# Designing a nanobody against guanylate kinase

Target, a eukaryotic guanylate kinase: MPVISKYDTKDYPPLILCGPSGVGKSSLIKRMMEDFPNSFGFSVSHTTRAPRGQEVNGVEYYFVTREEMEKDIAEGKFIEHAIVHNNIYGTSFESVMKVVENKKICILDIDVQGVQQVMKSGMKAEYVLIKPPSFEELERRLRGRGTDSEESIQVRLRNCKYELEMGEKLNIPHVIVNDNFDKAYEELRRIILPIIQHQNV

Starting nanobody, numbered sequentially along the chain: QVQLVESGGGLVQAGGTLKLSCAASGSTSDLNKYAWYRQAPGKQRELVASIIYGVDINYADSVKGRFTISKDNAENTLYLRMNSLKPEDTAVYYCKAVYGYSYTQEEYWGQGTQVTVSS

Co-folded model of the target and the binder:
Amino acid sequence: MPVISKYDTKDYPPLILCGPSGVGKSSLIKRMMEDFPNSFGFSVSHTTRAPRGQEVNGVEYYFVTREEMEKDIAEGKFIEHAIVHNNIYGTSFESVMKVVENKKICILDIDVQGVQQVMKSGMKAEYVLIKPPSFEELERRLRGRGTDSEESIQVRLRNCKYELEMGEKLNIPHVIVNDNFDKAYEELRRIILPIIQHQNV
Amino acid sequence: QVQLVESGGGLVQAGGTLKLSCAASGSTSDLNKYAWYRQAPGKQRELVASIIYGVDINYADSVKGRFTISKDNAENTLYLRMNSLKPEDTAVYYCKAVYGYSYTQEEYWGQGTQVTVSS
């Protein structure tokens, strides 16, 4: 029995955003949340790593044992998960549903590998890829910041190229090219506004 | 390579107001989560307030209604306005910023600024 069938986001589908570093995704999200200050929220992820310093369970992460998390993954309780430096991180359906229960759209700002997992899960969600107008323009922006070594810039460019190629491969339904910020934001608004307006009916 | 520098701490009488600043420099374009923490002598460091993408704000119960977190993106500076200060607010206040997204996040911390509230 698919676990997804008992998690209904109803009128609050998560908003799944991906795009390379430096594309302006954070600015678009900020503008969206300013215009709709009570419509969006973020979920608390799970991790098997130990809390750092004064991290509080349920605030930064739900800190769980590896055995607990592997069991919950096998039971299909996670929308997506990843292994990073021998620790598991993940987004649970329950954490997203807590945001939905507060009548908010959960924002998931995740990389393309996480997007792939969410798409395979069958969860009703809105998927948006944010792209630069060209790779050359992204490079110009990264070089124009002035403080990074050529080696660092090349690593960033390789990572950005990977993100863009994978994003295209996934056939993400909504693609926004961030050339003009106001136009890009209008495209994002066009995606989310019907969802928010439906909630009021 | 992110540096965070706090300022604005000091000595203030109970009921007073302070505004803390945290200037971020370096590779800051992907910093999307900011927070203020505090640590009183002999106690554990605790979350005071957080702001995600400049708009999703959370406060510890002990400071709700008295403290306000905000972010100035043009100056790349995080603020904490502290009103109606109490002696129990005495602590070193730390700025935290998180770089990246998903599970490749890196945390950066400032050196802290002392706030002392006299009775």
């Amino acid at each position: 029995m698919p676990v997804i069938s008992k998690y209904d986001t109803k009128d609050y589908p998560p908003l799944i955003l991906c795009g390379p570093s430096g594309v302006g995704k954070s600015s678009l999200i900020k503008r969206m949340m300013e215009d709709f200050p009570n419509s969006f929220g973020f979920s608390v992820s799970h991790t098997t790593r130990a809390p750092r310093g004064q991290e509080v369970n349920g605030v930064e992460y739900y800190f769980v044992t590896r055995e607990e998390m592997e069991k919950d993954i096998a039971e299909g309780k996670f929308i997506e998960h990843a292994i990073v430096h021998n620790n598991i991180y993940g987004t649970s359906f329950e954490s997203v549903m807590k945001v939905v229960e507060n009548k908010k759209i959960c924002i998931l700002d995740i990389d393309v590998q996480g997007v792939q997992q969410v798409m395979k899960s069958g969860m009703k969600a809105e998927y948006v890829l944010i792209k630069p107008p060209s790779f050359e323009e992204l490079e110009r922006r990264l070089r124009g910041r002035g403080t990074d070594s050529e080696e660092s810039i090349q690593v960033r460019l390789r990572n950005c190229k990977y993100e863009l190629e994978m994003g295209e491969k996934l056939n993400i339904p909504h693609v926004i090219v961030n050339d003009n910020f106001d136009k890009a934001y209008e495209e994002l608004r066009r995606i989310i506004l019907p969802i928010i307006q439906h909630q009021n009916v | 390579q992110v540096q965070l520098v706090e300022s604005g701490g000091g000595l203030v009488q109970a009921g007073g107001t302070l505004k803390l600043s945290c200037a971020a420099s370096g590779s800051t374009s992907d910093l999307n989560k900011y927070a203020w923490y505090r640590q009183a002598p002999g106690k554990q460091r605790e979350l005071v307030a957080s702001i995600i993408y400049g708009v999703d704000i959370n406060y510890a119960d002990s400071v709700k209604g008295r403290f306000t977190i905000s972010k100035d993106n043009a100056e790349n500076t995080l603020y904490l306005r502290m009103n109606s200060l109490k002696p129990e607010d005495t602590a070193v206040y730390y700025c935290k910023a998180v770089y990246g997204y998903s599970y490749t996040q890196e945390e950066y911390w400032g050196q802290g600024t002392q706030v002392t509230v006299s009775s």

All structures and outcomes here are computed predictions, plausible but unverified by measurement.

## Candidate 1: D30S

The binder with D30S is a weaker predicted hit than the starting design, which remains the incumbent. The change replaces a CDR1 carboxylate with a neutral hydroxyl. Neither version docks reliably, so contacts cannot explain the loss.

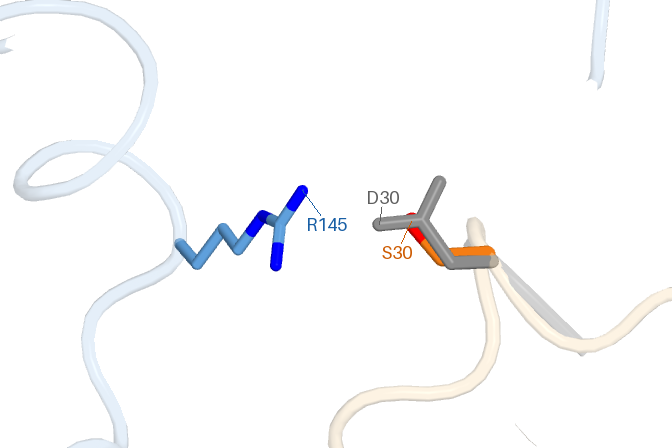
Binder D30S near target R145, with the old side chain gray, the new one orange and target residues blue. Only one of the repeated predictions is pictured each time, with dashes for its possible hydrogen bonds; the text goes by what most predictions agree on, which may be fewer bonds.

## Candidate 2: D56I and T104R

With D56I and T104R, the binder is expected to bind more tightly, and both changes are kept. A defined pose appears. In CDR2, I56 rests against target M33 and F42, a nonpolar patch that should suit isoleucine better than aspartate. In CDR3, R104 forms a salt bridge with target D111. Either change could account for the gain.

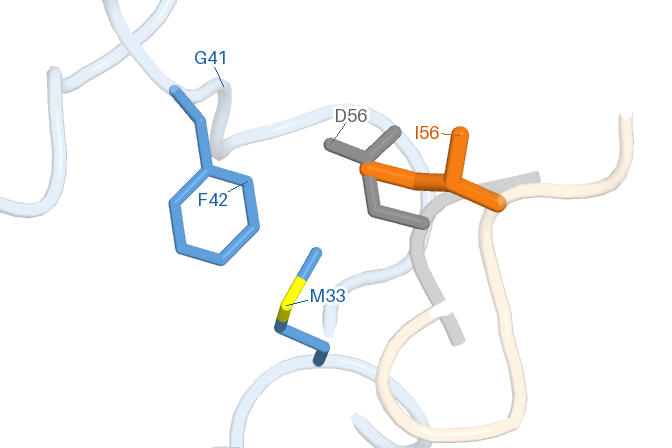
Binder D56I with target M33, G41 and F42.

## Candidate 3: Y53W and S102R

The Y53W/S102R variant is predicted to show weaker binding than the incumbent and is dropped. Binder Y53 lies against target S26, I29, M33 and F42, while the backbone of binder S102 hydrogen-bonds to target Y61. With both side chains enlarged, the pose becomes uncertain, perhaps through crowding at either site.

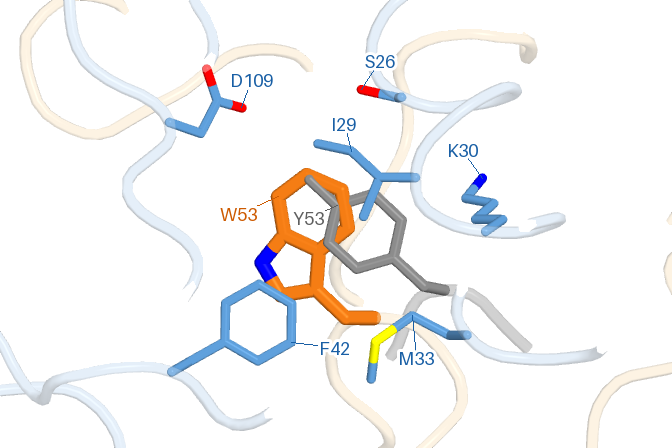
Binder Y53W with target S26, I29, M33 and F42.

## Candidate 4: G26A, S27T and G54E

Looking at G26A, S27T and G54E, the computed binding verdict is neutral, so the incumbent stays. Binder S27's hydrogen bond to target D148 disappears, and the new A26 and T27 only graze target R145. Binder E54 gains a salt bridge to target K30 but sits near the target's like-charged E34. Elsewhere, CDR3 gains hydrogen bonds while the framework releases target Q54. These effects may cancel.

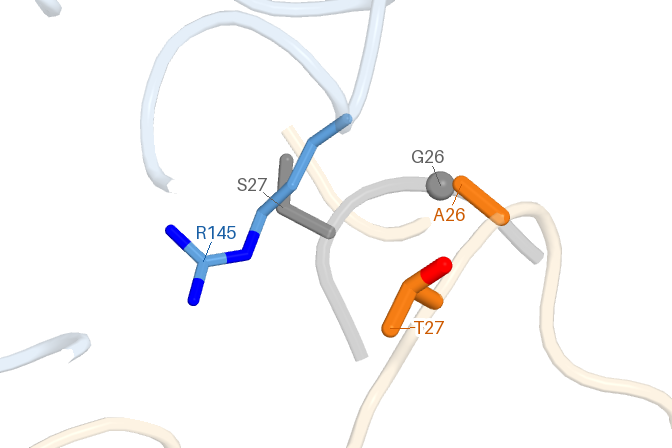
Binder S27T and G26A near target R145.

## Candidate 5: Q105E

Against the target, Q105E makes for a better predicted binder and is kept. Both glutamine and glutamate merely brush target Y61, so direct contacts do not explain the gain. It may come from CDR3 settling differently: binder Y101 trades target D109 for a hydrogen bond to target E163, and binder Y103 meets target G90.

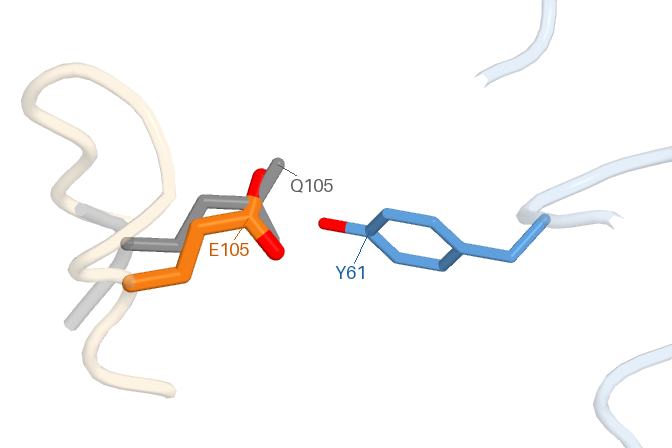
Binder Q105E beside target Y61.

## Candidate 6: S29E and G100R

The modelled binding verdict for S29E and G100R is an improvement, and both carry forward. Binder S29 hydrogen-bonds to target R145, whereas E29 only skims target S26 and S27. Binder R100 adds light contact with target S45 and Y61, which hardly explains the result. The benefit may be indirect, since binder E105 now forms salt bridges with target R49 and R52.

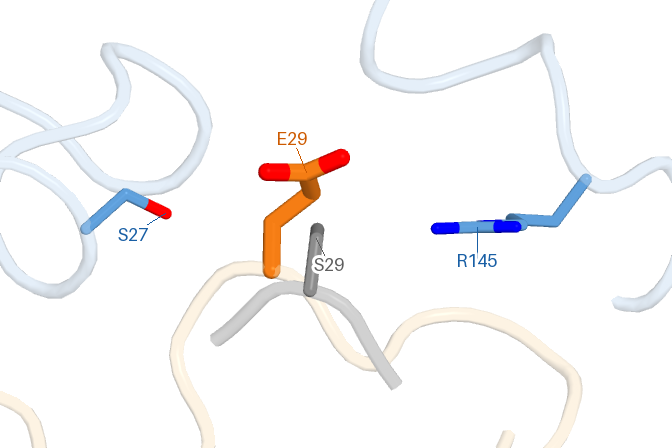
Binder S29E with target S27 and R145.

## Candidate 7: Y99H and Y101L

The binder with Y99H and Y101L is a weaker predicted hit than the incumbent and is set aside. Position 99 gives up only a faint contact with target S21. Leucine at 101 has no hydroxyl to keep tyrosine's hydrogen bond to target E163, and just grazes target K25 and D109. Binder Y103 also loses its bond to the target T91 backbone. The missing polar contacts are a plausible cause.

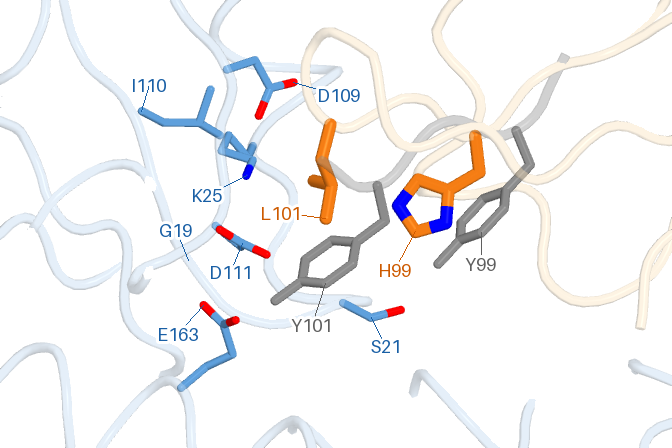
Binder Y101L and Y99H with target S21, K25, D109 and E163.

## Candidate 8: R104T and E105G

With R104T and E105G, the binder is expected to bind less tightly, so neither is kept. In the incumbent, R104 lies on target V84 and hydrogen-bonds to target H85, while E105 engages target R49, R52 and Y61. Threonine and glycine retain only a light touch on V84, and the pose shifts. This stretch of CDR3 appears to depend on reach and charge.

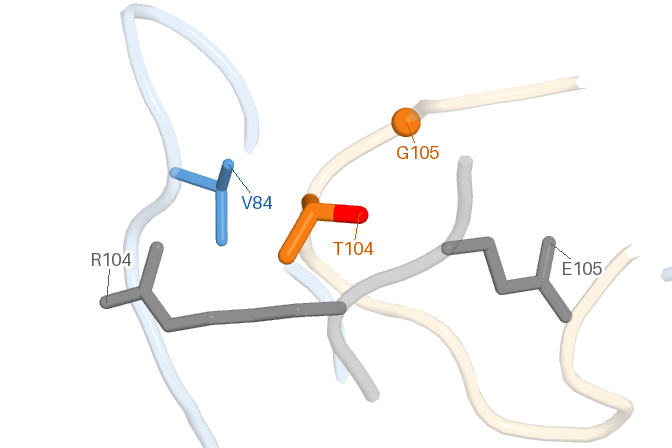
Binder E105G and R104T near target V84.

## Candidate 9: Y53D and Y101A

The Y53D/Y101A variant is predicted to bind far more weakly than the incumbent and is discarded. It no longer docks convincingly. Aspartate puts a charge where the binder's ring meets target I29, M33 and F42, and alanine removes the group that bonds to target E163. Their separate costs are unknown.

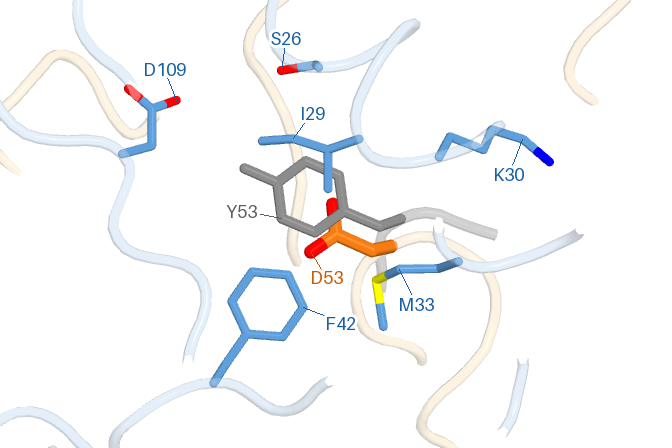
Binder Y53D with target I29, K30, M33 and F42.

## Candidate 10: V98I and S102G

For V98I and S102G, the predicted binding verdict is neutral, and the incumbent stands. Neither residue at 98 holds a target contact. Glycine at 102 loosens the packing against target D111, while binder Y99 and Y101 pick up target R156 and N159, respectively. The serine side chain seems dispensable in this setting.

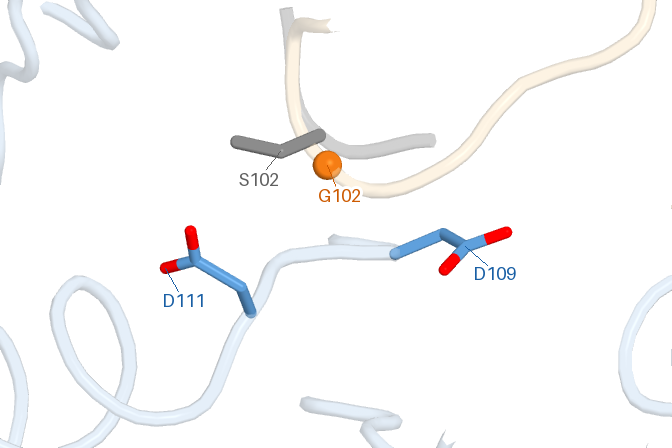
Binder S102G with target D109 and D111.

## Candidate 11: G26D and V55F

Against the target, G26D and V55F leave predicted binding essentially unchanged, and neither is adopted. Binder D26 gains a hydrogen bond to target T147, and binder Q1, T28 and E29 also add contacts, without evident benefit. Binder F55 covers the same target residues as valine, M33 and E34, suggesting that extra bulk offers little there.

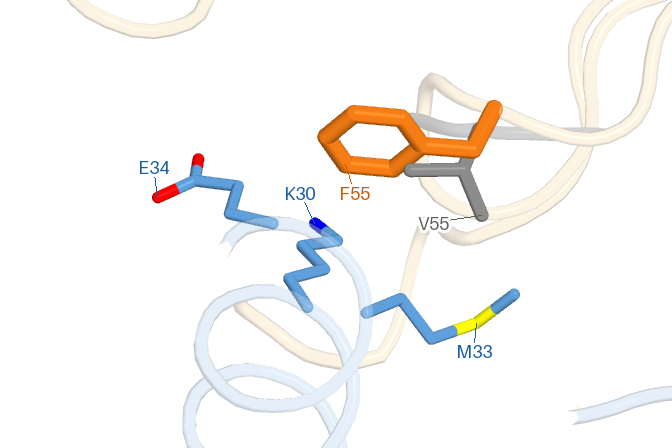
Binder V55F with target K30, M33 and E34.

## Candidate 12: E29G, V55P, S102R and Y103K

The computed binding verdict for E29G, V55P, S102R and Y103K is far worse, with no dependable pose, so the incumbent stays. Binder Y103 nestles among target E80, A82, Y89 and G90, hydrogen-bonding to E80 and T91. Lysine could complement the acid but lacks the ring's packing surface. Proline may also distort CDR2, glycine loosen CDR1, or arginine crowd target D111, so no single change takes the blame.

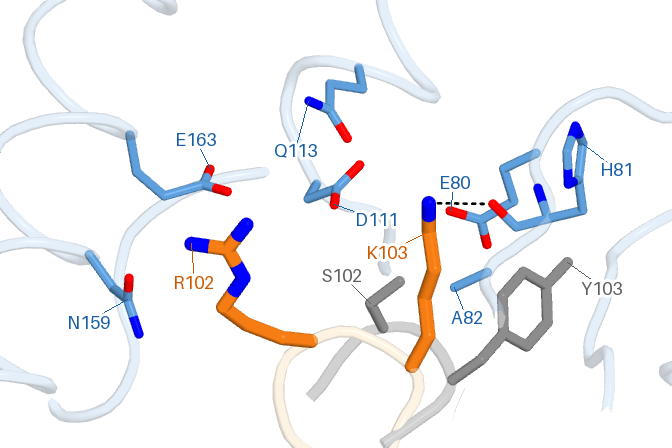
Binder Y103K and S102R with target E80, A82, D111 and E163.

## Candidate 13: N58Y, Y99D and Y101Q

The binder with N58Y, Y99D and Y101Q is a stronger predicted hit and becomes the incumbent. Binder Y58 reaches target V59, adding packing that asparagine lacks, while binder D99 has no stable partner. Binder Q101 hydrogen-bonds to target S26 in place of E163, so tyrosine is replaceable here. Binder K33 and R100 also gain a salt bridge to target E60 and a hydrogen bond to target Y61, respectively.

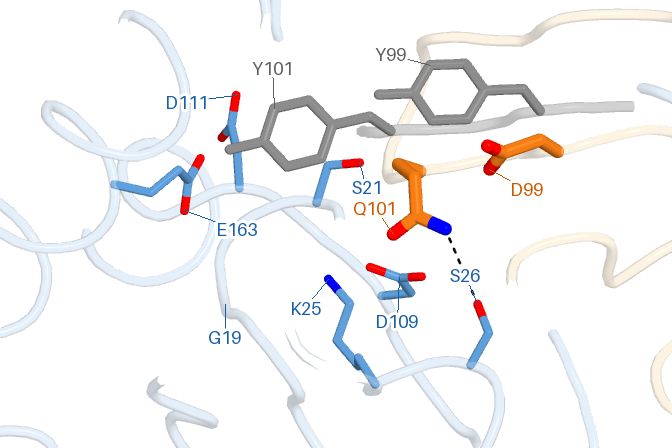
Binder Y101Q and Y99D with target S21, S26, D109 and E163.

## Candidate 14: E29A and Y53H

With E29A and Y53H, the binder is expected to bind less tightly, and both are dropped. Position 29 keeps its glancing contact with target S26 and S27. Binder H53 retains target F42 but loses tyrosine's packing with S26, I29, K30 and M33. The smaller, more polar ring is the likelier cause.

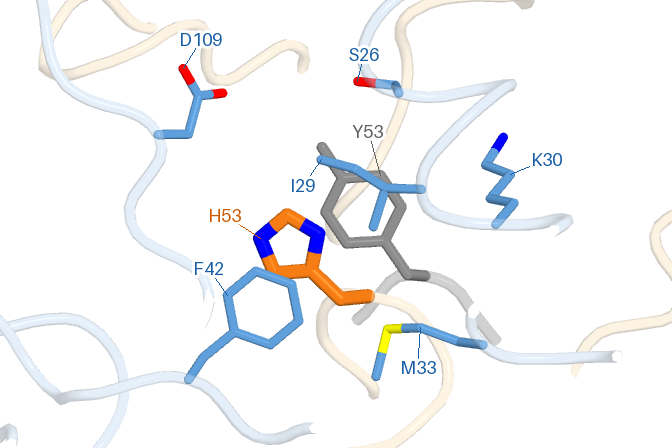
Binder Y53H with target S26, I29, K30, M33 and F42.

## Candidate 15: D30I, Y103W and R104K

The D30I/Y103W/R104K variant is expected to bind far more weakly than the incumbent and is rejected. Its placement on the target becomes unreliable. Tryptophan is bulkier than tyrosine and lacks the hydroxyl for target E80 and T91, so aromaticity alone may not suffice. Lysine replaces the arginine lying on target V84, and isoleucine removes an acid near target S21, G22 and S26. Either could contribute.

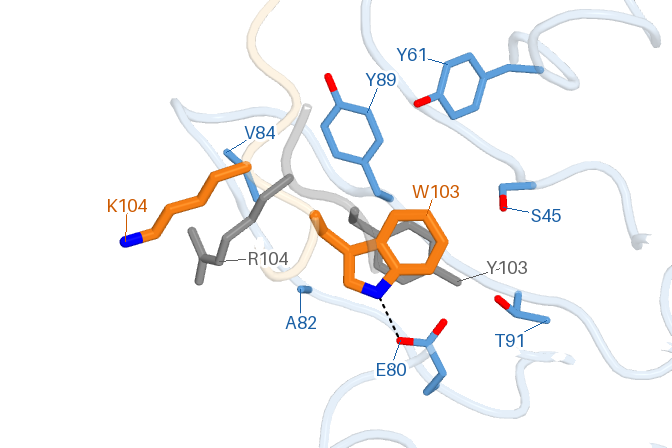
Binder Y103W and R104K with target E80, V84, Y89 and T91.

## Candidate 16: K33I, I52L, G54N and I57T

Looking at K33I, I52L, G54N and I57T, the predicted binding verdict is favorable, and all are kept. Binder L52 settles against target F42, which isoleucine only grazes. Binder I33 forfeits the salt bridge to target E60, but binder R100 now engages that residue. Binder N54 brushes target K30, and binder T57 has no lasting contact. Closer packing at F42 may help, though its effect is not isolated.

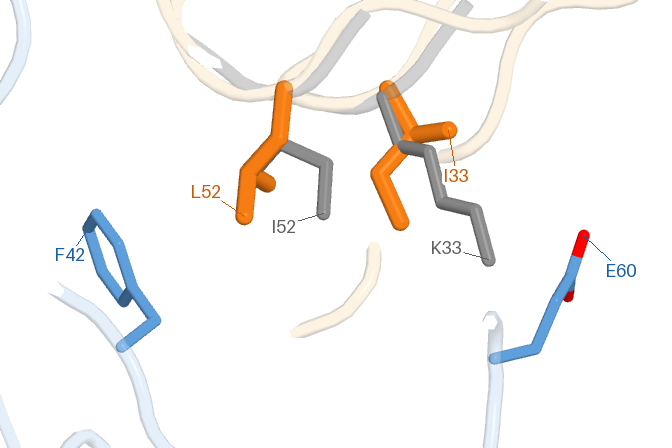
Binder I52L and K33I with target F42 and E60.

## The resulting design

Candidate 16 is the best overall, with far better predicted binding than the start. It carries S29E, K33I, I52L, G54N, D56I, I57T, N58Y, Y99D, G100R, Y101Q, T104R and Q105E.

Final sequence: QVQLVESGGGLVQAGGTLKLSCAASGSTEDLNIYAWYRQAPGKQRELVASILYNVITYYADSVKGRFTISKDNAENTLYLRMNSLKPEDTAVYYCKAVDRQSYREEEYWGQGTQVTVSS

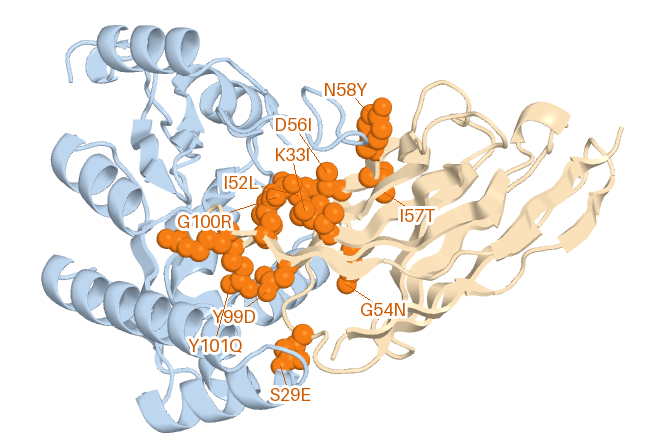
The final complex, target pale blue and binder pale orange, with side chains that differ from the start as orange spheres.

## What this target wants

The predictions favor a nonpolar CDR2 face, with binder L52, Y53, V55 and I56 covering the patch around target M33 and F42, and binder Y58 on target V59.

In CDR3, they favor tyrosine at 103, packing with target A82 and Y89 and hydrogen-bonding to target E80 and T91. Complementary charges surround it in the final model: binder R100 pairs with target E60, binder R104 with target D111 and E163, and binder E105 with target R49 and R52. Binder D30 and D99 both pair with target R145, and binder E106 with target R156. At binder position 101, the favored designs carry a side chain that can hydrogen-bond, tyrosine or glutamine.

The predictions disfavor replacing binder D30, Y53 or Y103, putting arginine at 102, or stripping the charges from 104 and 105, although most of this evidence comes from combined changes. Extra contacts around binder position 26 and more bulk at 55 bring no clear predicted gain.